Engineer: The target is a bacterial polymerase beta nucleotidyltransferase domain-containing protein: MVDKKIVAKVKFFIHKLEKSGLDISSAYFYGSCVSGNAKSHSDIDVAIISKGFTGDIAKDIKTILPALKEADSKIETVRFRPDDFRDENPLVWEIKNKGVRVF

The starting nanobody, numbered sequentially along its chain, is: QVQLQESGGGLVQAGGSLRLSCAASGTIIGTGINGWYRQAPGKEREFVAAITSDGSINYADSVKGRFTISRDNAKNTVYLQMNSLKPEDTAVYYCAVLRRINSFGDYELYWGQGTQVTVSS

The two are predicted to dock like this:
């Protein structure tokens, strides 16, 4: 299970993204925060699925950056269009099978 | 540039074993996902085994108990030990590496060239 303080931070981040007009289909924790191996300085890995993303890393980072700055610099994101959120990507496979849905 | 080279494929009789290796050139930090996928003719590439970002190991149900994935970070090499091979394991096997590319948490996916495994009855 993911720590309650981490969940609150990420829900705040997601709320800010929605307020900015981003249509979020789903979001997941993955990585060390779901395995129980997270340390106090560990990054918070969040996958966000939205048809509002373009698939261009630079453009999509610009879309989320204002909300990220308000939330927590330890939040790291991977961003997917729904069509790209497929098991053929090893990271997507991990997120679907090991991740914890937060949205 | 990260380049991946698989080796260890070949022809083997059913019930036999093979060990696949995937050697990486360039710097790969052992922080990503290392995995094996396979593709039979006319089919989509399918998951076989992975070492996930938290260090845990996962297998497709069809290979669980027969295949073992391992990693040697000092050698930049990922292995797939395949025991009790069956004709349905016949495929081109690909290794995959996810490498972190920025401070925002993005990864870049690298695929090997593939190595043929053929299991005869």
């Amino acid at each position: 299970m993911v720590d309650k303080k981490i969940v609150a931070k990420v829900k705040f981040f997601i709320h800010k993204l929605e307020k900015s007009g981003l249509d979020i289909s789903s979001a997941y924790f993955y990585g060390s925060c779901v395995s129980g191996n997270a340390k106090s300085h560990s990054d918070i890995d969040v996958a966000i699925i939205s048809k509002g993303f373009t698939g261009d890393i630079a453009k999509d980072i610009k879309t989320i950056l204002p909300a990220l700055k308000e939330a927590d610099s330890k939040i790291e994101t991977v961003r997917f269009r729904p069509d790209d959120f497929r098991d053929e990507n090893p990271l997507v496979w991990e997120i679907k099978n090991k991740g914890v849905r937060v949205f | 540039q990260v380049q991946l080279q698989e080796s260890g494929g070949g022809l083997v009789q059913a019930g036999g074993s093979l060990r696949l290796s995937c050697a990486a050139s360039g710097t790969i930090i052992g922080t990503g996902i290392n995995g094996w996928y396979r593709q039979a003719p006319g089919k989509e590439r399918e998951f076989v085994a992975a070492i996930t970002s938290d260090g845990s190991i996962n297998y497709a149900d069809s290979v669980k108990g027969r295949f073992t994935i391992s990693r040697d970070n000092a050698k930049n090499t990922v292995y797939l030990q395949m025991n009790s091979l069956k004709p349905e394991d016949t495929a081109v096997y690909y290794c995959a590496v996810l490498r972190r590319i920025n401070s925002f948490g993005d990864y870049e996916l690298y695929w090997g060239q593939g190595t043929q495994v053929t299991v005869s009855s």

Analyst: All structures and binding changes here are computed, not measured.

Engineer: What's the verdict on L109P?

Analyst: Unfavourable, with weaker predicted binding. Binder L109, in CDR3, rests against target P90. Proline shortens that hydrophobic reach and restricts the backbone, either of which could explain why the variant has no reliable placement.

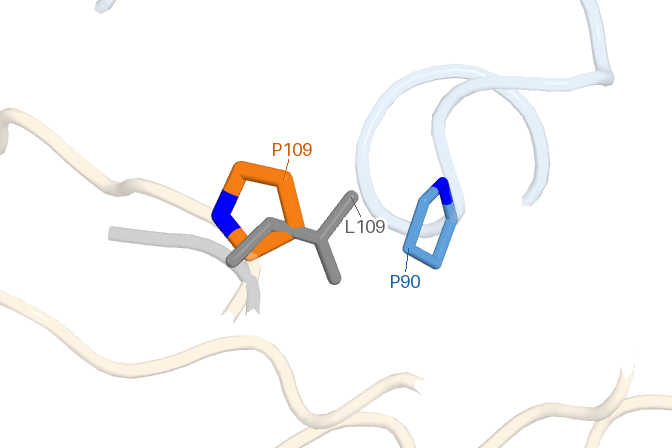
L109P beside target P90, with the old side chain gray, the new one orange and target residues blue. Throughout, dashed lines are the polar contacts of just the one model drawn; only those that persist from model to model count as bonds in the text.

Engineer: Is I28S+G32A+S53P a neutral change for binding?

Analyst: No, it's predicted to be detrimental. Binder I28 and G32, in CDR1, have no steady contacts, while S53 in CDR2 hydrogen-bonds to target E94. Proline cannot donate that bond, but the pose is uncertain and any of the mutations could contribute.

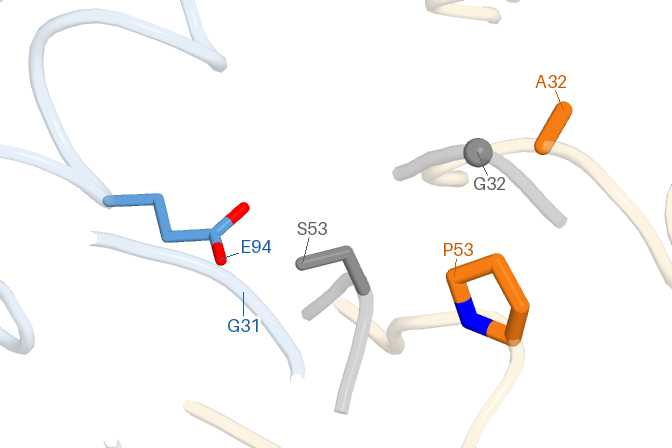
S53P and G32A laid onto the parent's pose, with target G31 and E94.

Engineer: Sort T52S+S103N into one of three bins: stronger binder, weaker binder, or no change.

Analyst: Essentially no predicted change, so the parent stays. In CDR2, T52 leans against target E94, and serine hydrogen-bonds to it instead, apparently an even trade. CDR3 position 103 only grazes target E76 with either side chain.

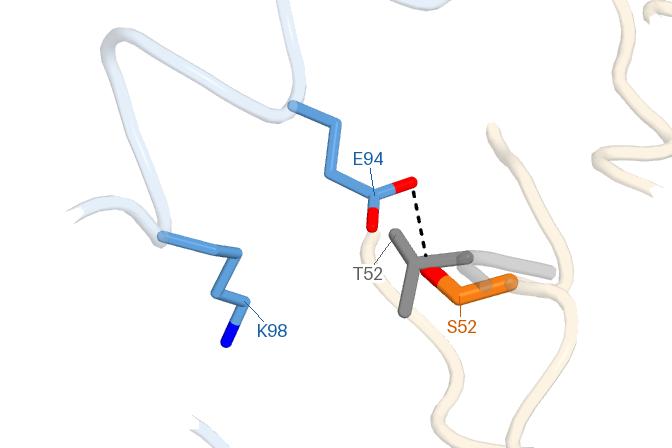
T52S with target E94 and K98.

Engineer: Does I33H+T52D+S53L+R100H enhance binding?

Analyst: No, it reduces predicted binding, and the pose becomes doubtful. Binder I33 in CDR1 contacts target L91 and E94, and histidine is more polar. Aspartate at 52 would bring negative charge toward E94, leucine cannot keep S53's hydrogen bond, and histidine probably forfeits CDR3 R100's salt bridge with target E76. Their effects can't be separated.

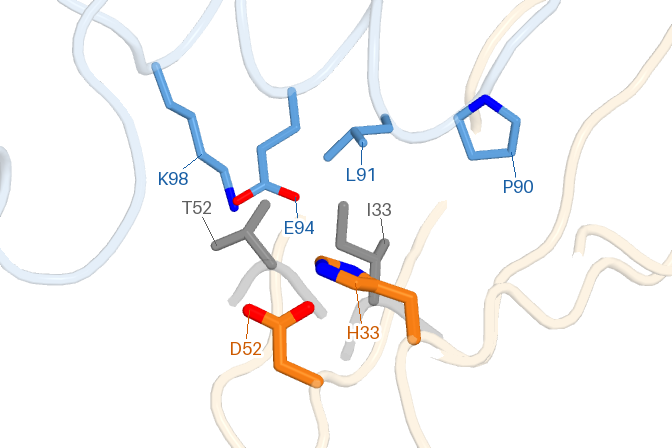
I33H and T52D with target P90, L91, E94 and K98.

Engineer: What's the verdict on N58H+S103N?

Analyst: Unfavourable: modelled binding weakens, with no dependable pose. Binder N58, in CDR2, sits against target W93 and K98. Since S103N appeared in a neutral design, suspicion falls on histidine, whose ring may fit poorly there.

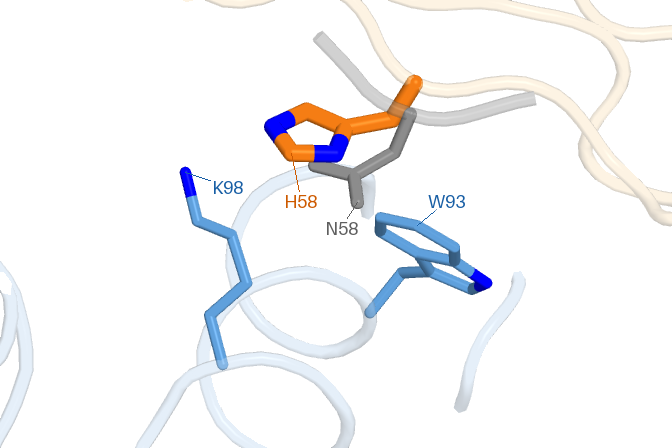
N58H with target W93 and K98.

Engineer: Is S53R+D54P+R100D+I101T neutral?

Analyst: No, it's computed to be detrimental. Binder D54 and I101 only brush the target, but S53 bonds to target E94 and R100 pairs with target E76. Reversing the charge at 100 could turn attraction into repulsion, and proline could distort CDR2. Without a trustworthy pose, both remain guesses.

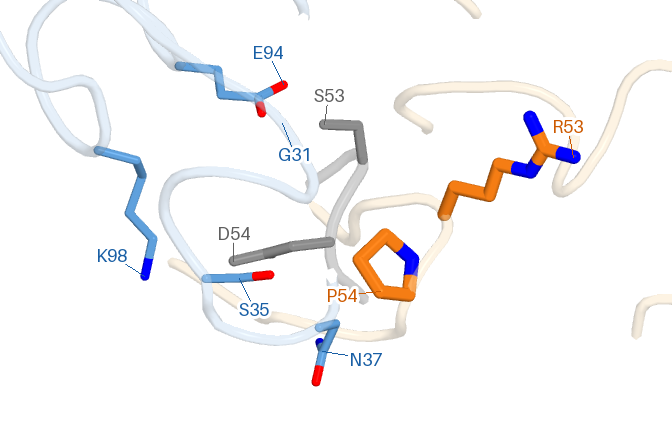
D54P and S53R laid onto the parent's pose, with target G31, S35, N37, E94 and K98.

Engineer: Which bin for S56T+N58Y: stronger, weaker, or no change?

Analyst: A weaker binder in the prediction, and not reliably placed. Binder S56, in CDR2, hydrogen-bonds to target K98, which N58 also touches along with W93. Threonine retains a hydroxyl, while tyrosine adds considerable bulk. A ring at 58 may again be the problem, though it isn't isolated.

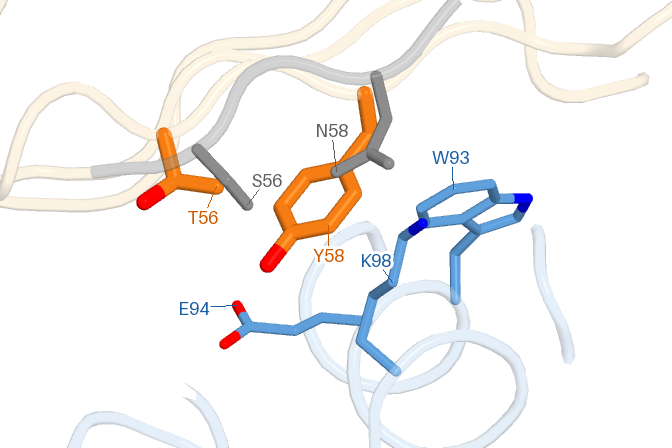
N58Y and S56T with target W93, E94 and K98.

Engineer: Does L98F+S103L+F104D enhance binding?

Analyst: No, predicted binding falls and the pose is unresolved. In CDR3, L98 nestles against target P90 and L91, while F104 contacts target I61 and makes a backbone hydrogen bond with T77. Phenylalanine may crowd the first patch, and aspartate puts charge by the hydrophobic second. Position 103 had little contact to lose.

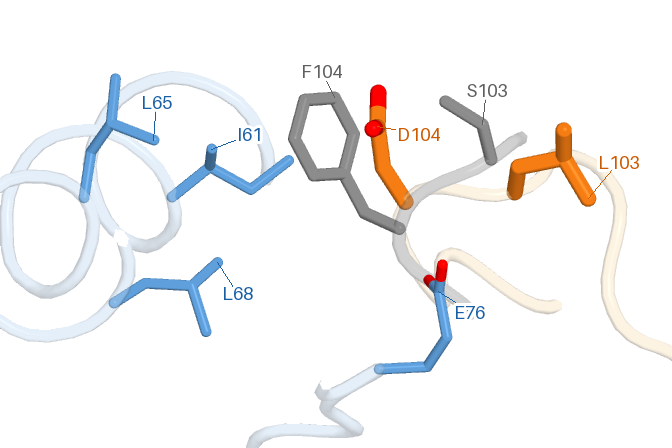
F104D and S103L with target I61, L65, L68 and E76.

Engineer: What's the verdict on T52K?

Analyst: Favourable: predicted binding improves, and this becomes the parent. Lysine keeps threonine's contact with target E94 and adds a salt bridge, the likely source of the gain. Elsewhere, binder L98 gains target N89, and F104's backbone bond moves from target T77 to R79. Binder S56 loses its bond to target K98. A like-charge pairing of binder E44 with target E88 disappears, while one of binder K64 with target K98 appears.

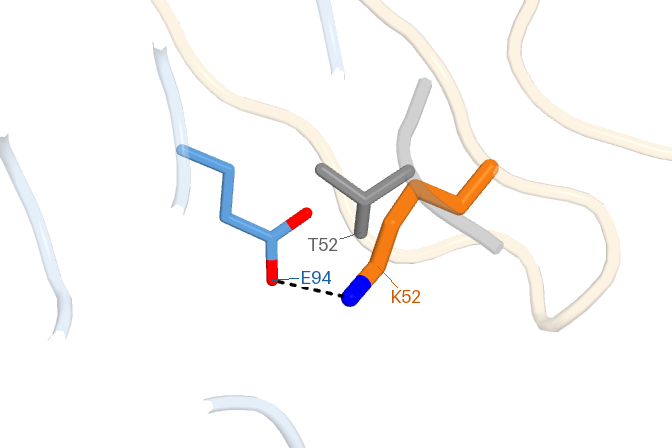
T52K with target E94, the old binder laid onto the new pose.

Engineer: Is K52I+N102D neutral?

Analyst: No, the model finds it detrimental and cannot place it confidently. Isoleucine cannot form the salt bridge to target E94, a plausible cause. Binder N102 in CDR3 only skims target I57, though its new charge could also matter.

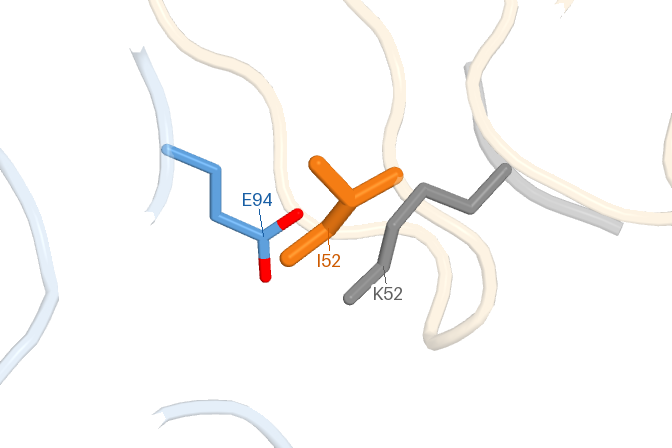
K52I with target E94.

Engineer: Which bin for F104Y+G105H?

Analyst: A stronger predicted binder, and the new parent. Tyrosine preserves phenylalanine's contact with target I61 and backbone bond to R79. Binder G105 had no steady contact, whereas histidine reaches target E76, and framework Y37 gains contact with target D87. The added surface may help, but neither mutation is tested alone.

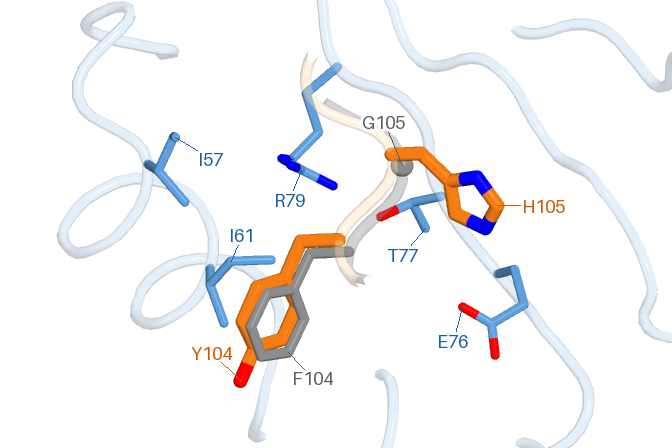
F104Y and G105H with target I57, I61, E76, T77 and R79.

Engineer: Does G32S+S53P+D106T enhance binding?

Analyst: Yes, it enhances predicted binding, and all three carry forward. The contacts don't readily explain it. In CDR3, D106 touched target I57 and formed a salt bridge with R79, while threonine only grazes both, although binder Y107 gains target V78. Positions 32 and 53 have no steady contacts before or after. S53 had already lost its bond to target E94, which may be why proline is tolerated now.

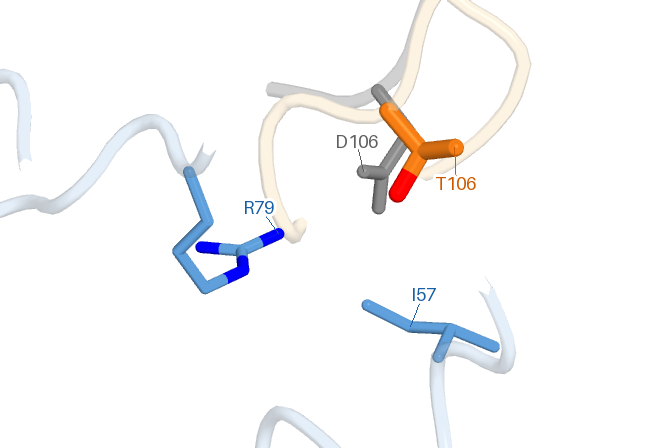
D106T with target I57 and R79.

Engineer: What's the verdict on I33L+Y59D+Y104N+T106R?

Analyst: Strongly unfavourable, with much weaker predicted binding and no credible pose. Binder I33 now lies against target P90 and L91, and Y104 against target I57 and I61. Leucine reshapes the first contact and asparagine removes the ring from the second, so hydrophobic fit probably suffers. Y59 in CDR2 and T106 are peripheral, though arginine could repel target R79.

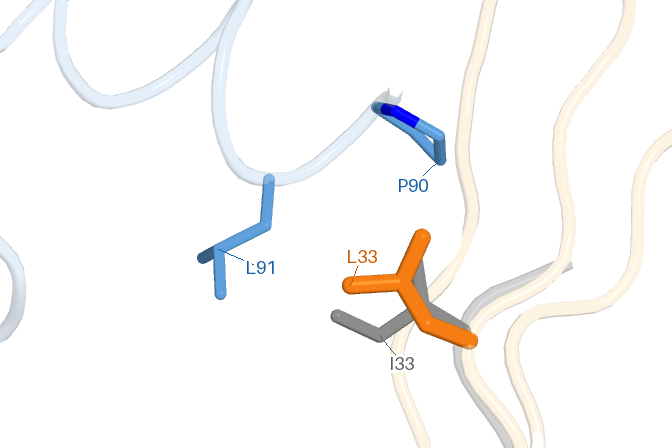
I33L laid onto the parent's pose, with target P90 and L91.

Engineer: Is N58D+Y59N+Y104M neutral?

Analyst: No, it's predicted to be highly detrimental. Aspartate at 58 keeps target W93 and gains a salt bridge with K98, but sits near negatively charged E94, which may offset that. Methionine at 104 retains target I61 and the backbone bond to R79 but loses I57. Position 59 still just brushes W93. Binder Y37 loses its bond to target N89's backbone, and H105 loses target V78. Even shedding the like-charge pairing of binder K64 with target K98 doesn't compensate.

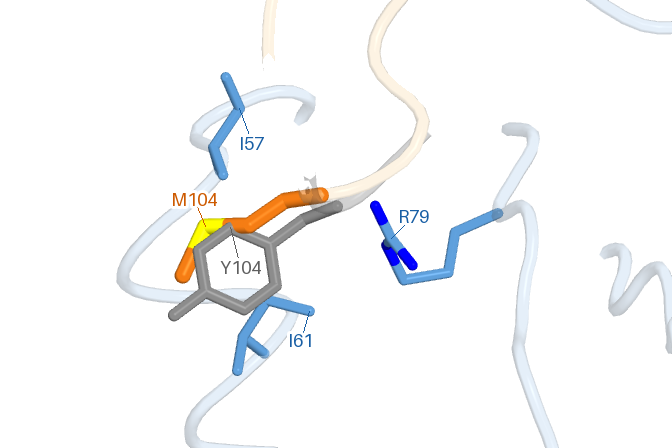
Y104M with target I57, I61 and R79.

Engineer: Which bin for I29V+G30S+S56G+I57L?

Analyst: Stronger in the model, so it becomes the parent. None of these CDR1 and CDR2 positions had steady contacts, and afterwards only binder L57 grazes target K98. However, binder N58 now rests against target K98 and hydrogen-bonds to both it and E94, while binder K64 no longer sits near K98. The benefit may be indirect, through loop shape.

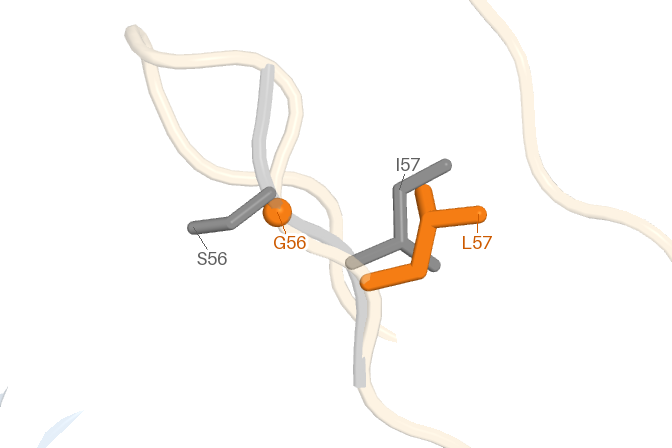
I57L and S56G, with no target residue close enough to draw.

Engineer: Does K52S+L57F+L98P enhance binding?

Analyst: No, it sharply reduces predicted binding and leaves the placement uncertain. Serine gives up K52's salt bridge with target E94. Proline replaces binder L98, which contacts target N89, P90 and L91, and may also distort CDR3. Phenylalanine adds bulk where L57 scarcely meets target K98. The blame can't be divided.

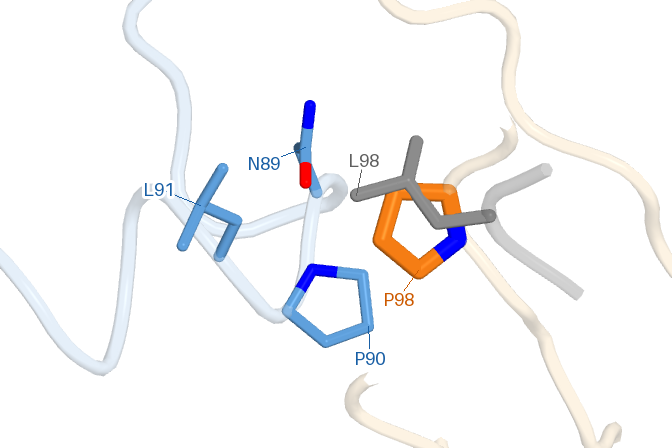
L98P with target N89, P90 and L91.

Engineer: Which design is best overall?

Analyst: The one carrying I29V+G30S+G32S+T52K+S53P+S56G+I57L+F104Y+G105H+D106T, with a confidently modelled interface and far better predicted binding than the start: QVQLQESGGGLVQAGGSLRLSCAASGTIVSTSINGWYRQAPGKEREFVAAIKPDGGLNYADSVKGRFTISRDNAKNTVYLQMNSLKPEDTAVYYCAVLRRINSYHTYELYWGQGTQVTVSS

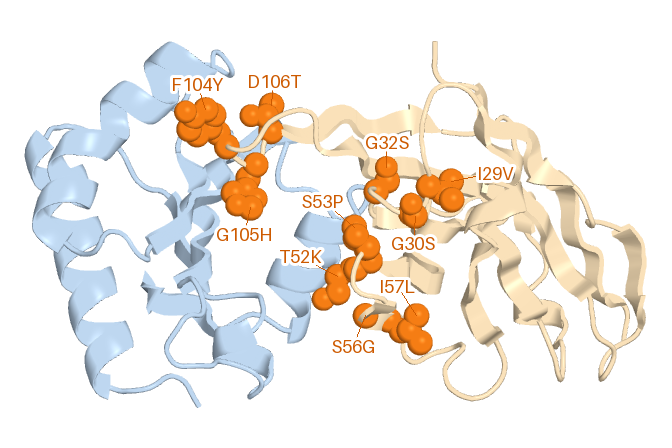
The final complex, target pale blue and binder pale orange, with side chains that differ from the start as orange spheres.

Engineer: What does this target want from a binder?

Analyst: The predictions favor hydrophobic cover for target P90 and L91, supplied by binder I33 and L98, with Y107 spanning L91 and V78. Target I57 and I61 suit an aromatic residue at binder 104, whose backbone bonds to R79, while H105 adds contact with V78. The framework matters too: Y37 hydrogen-bonds to the backbone of target D87 and N89, F47 meets W93, and R45 and W111 meet E88.

Target E94 favors a positive partner, lysine at binder 52, the only gain traced to a single mutation. At binder 58, a small neutral amide can bond to both target E94 and K98.

The predictions argue against proline at binder 109. More tentatively, since these came in combinations, avoid rings or negative charge at 58, replacing K52 or L98, and losing the ring at 104.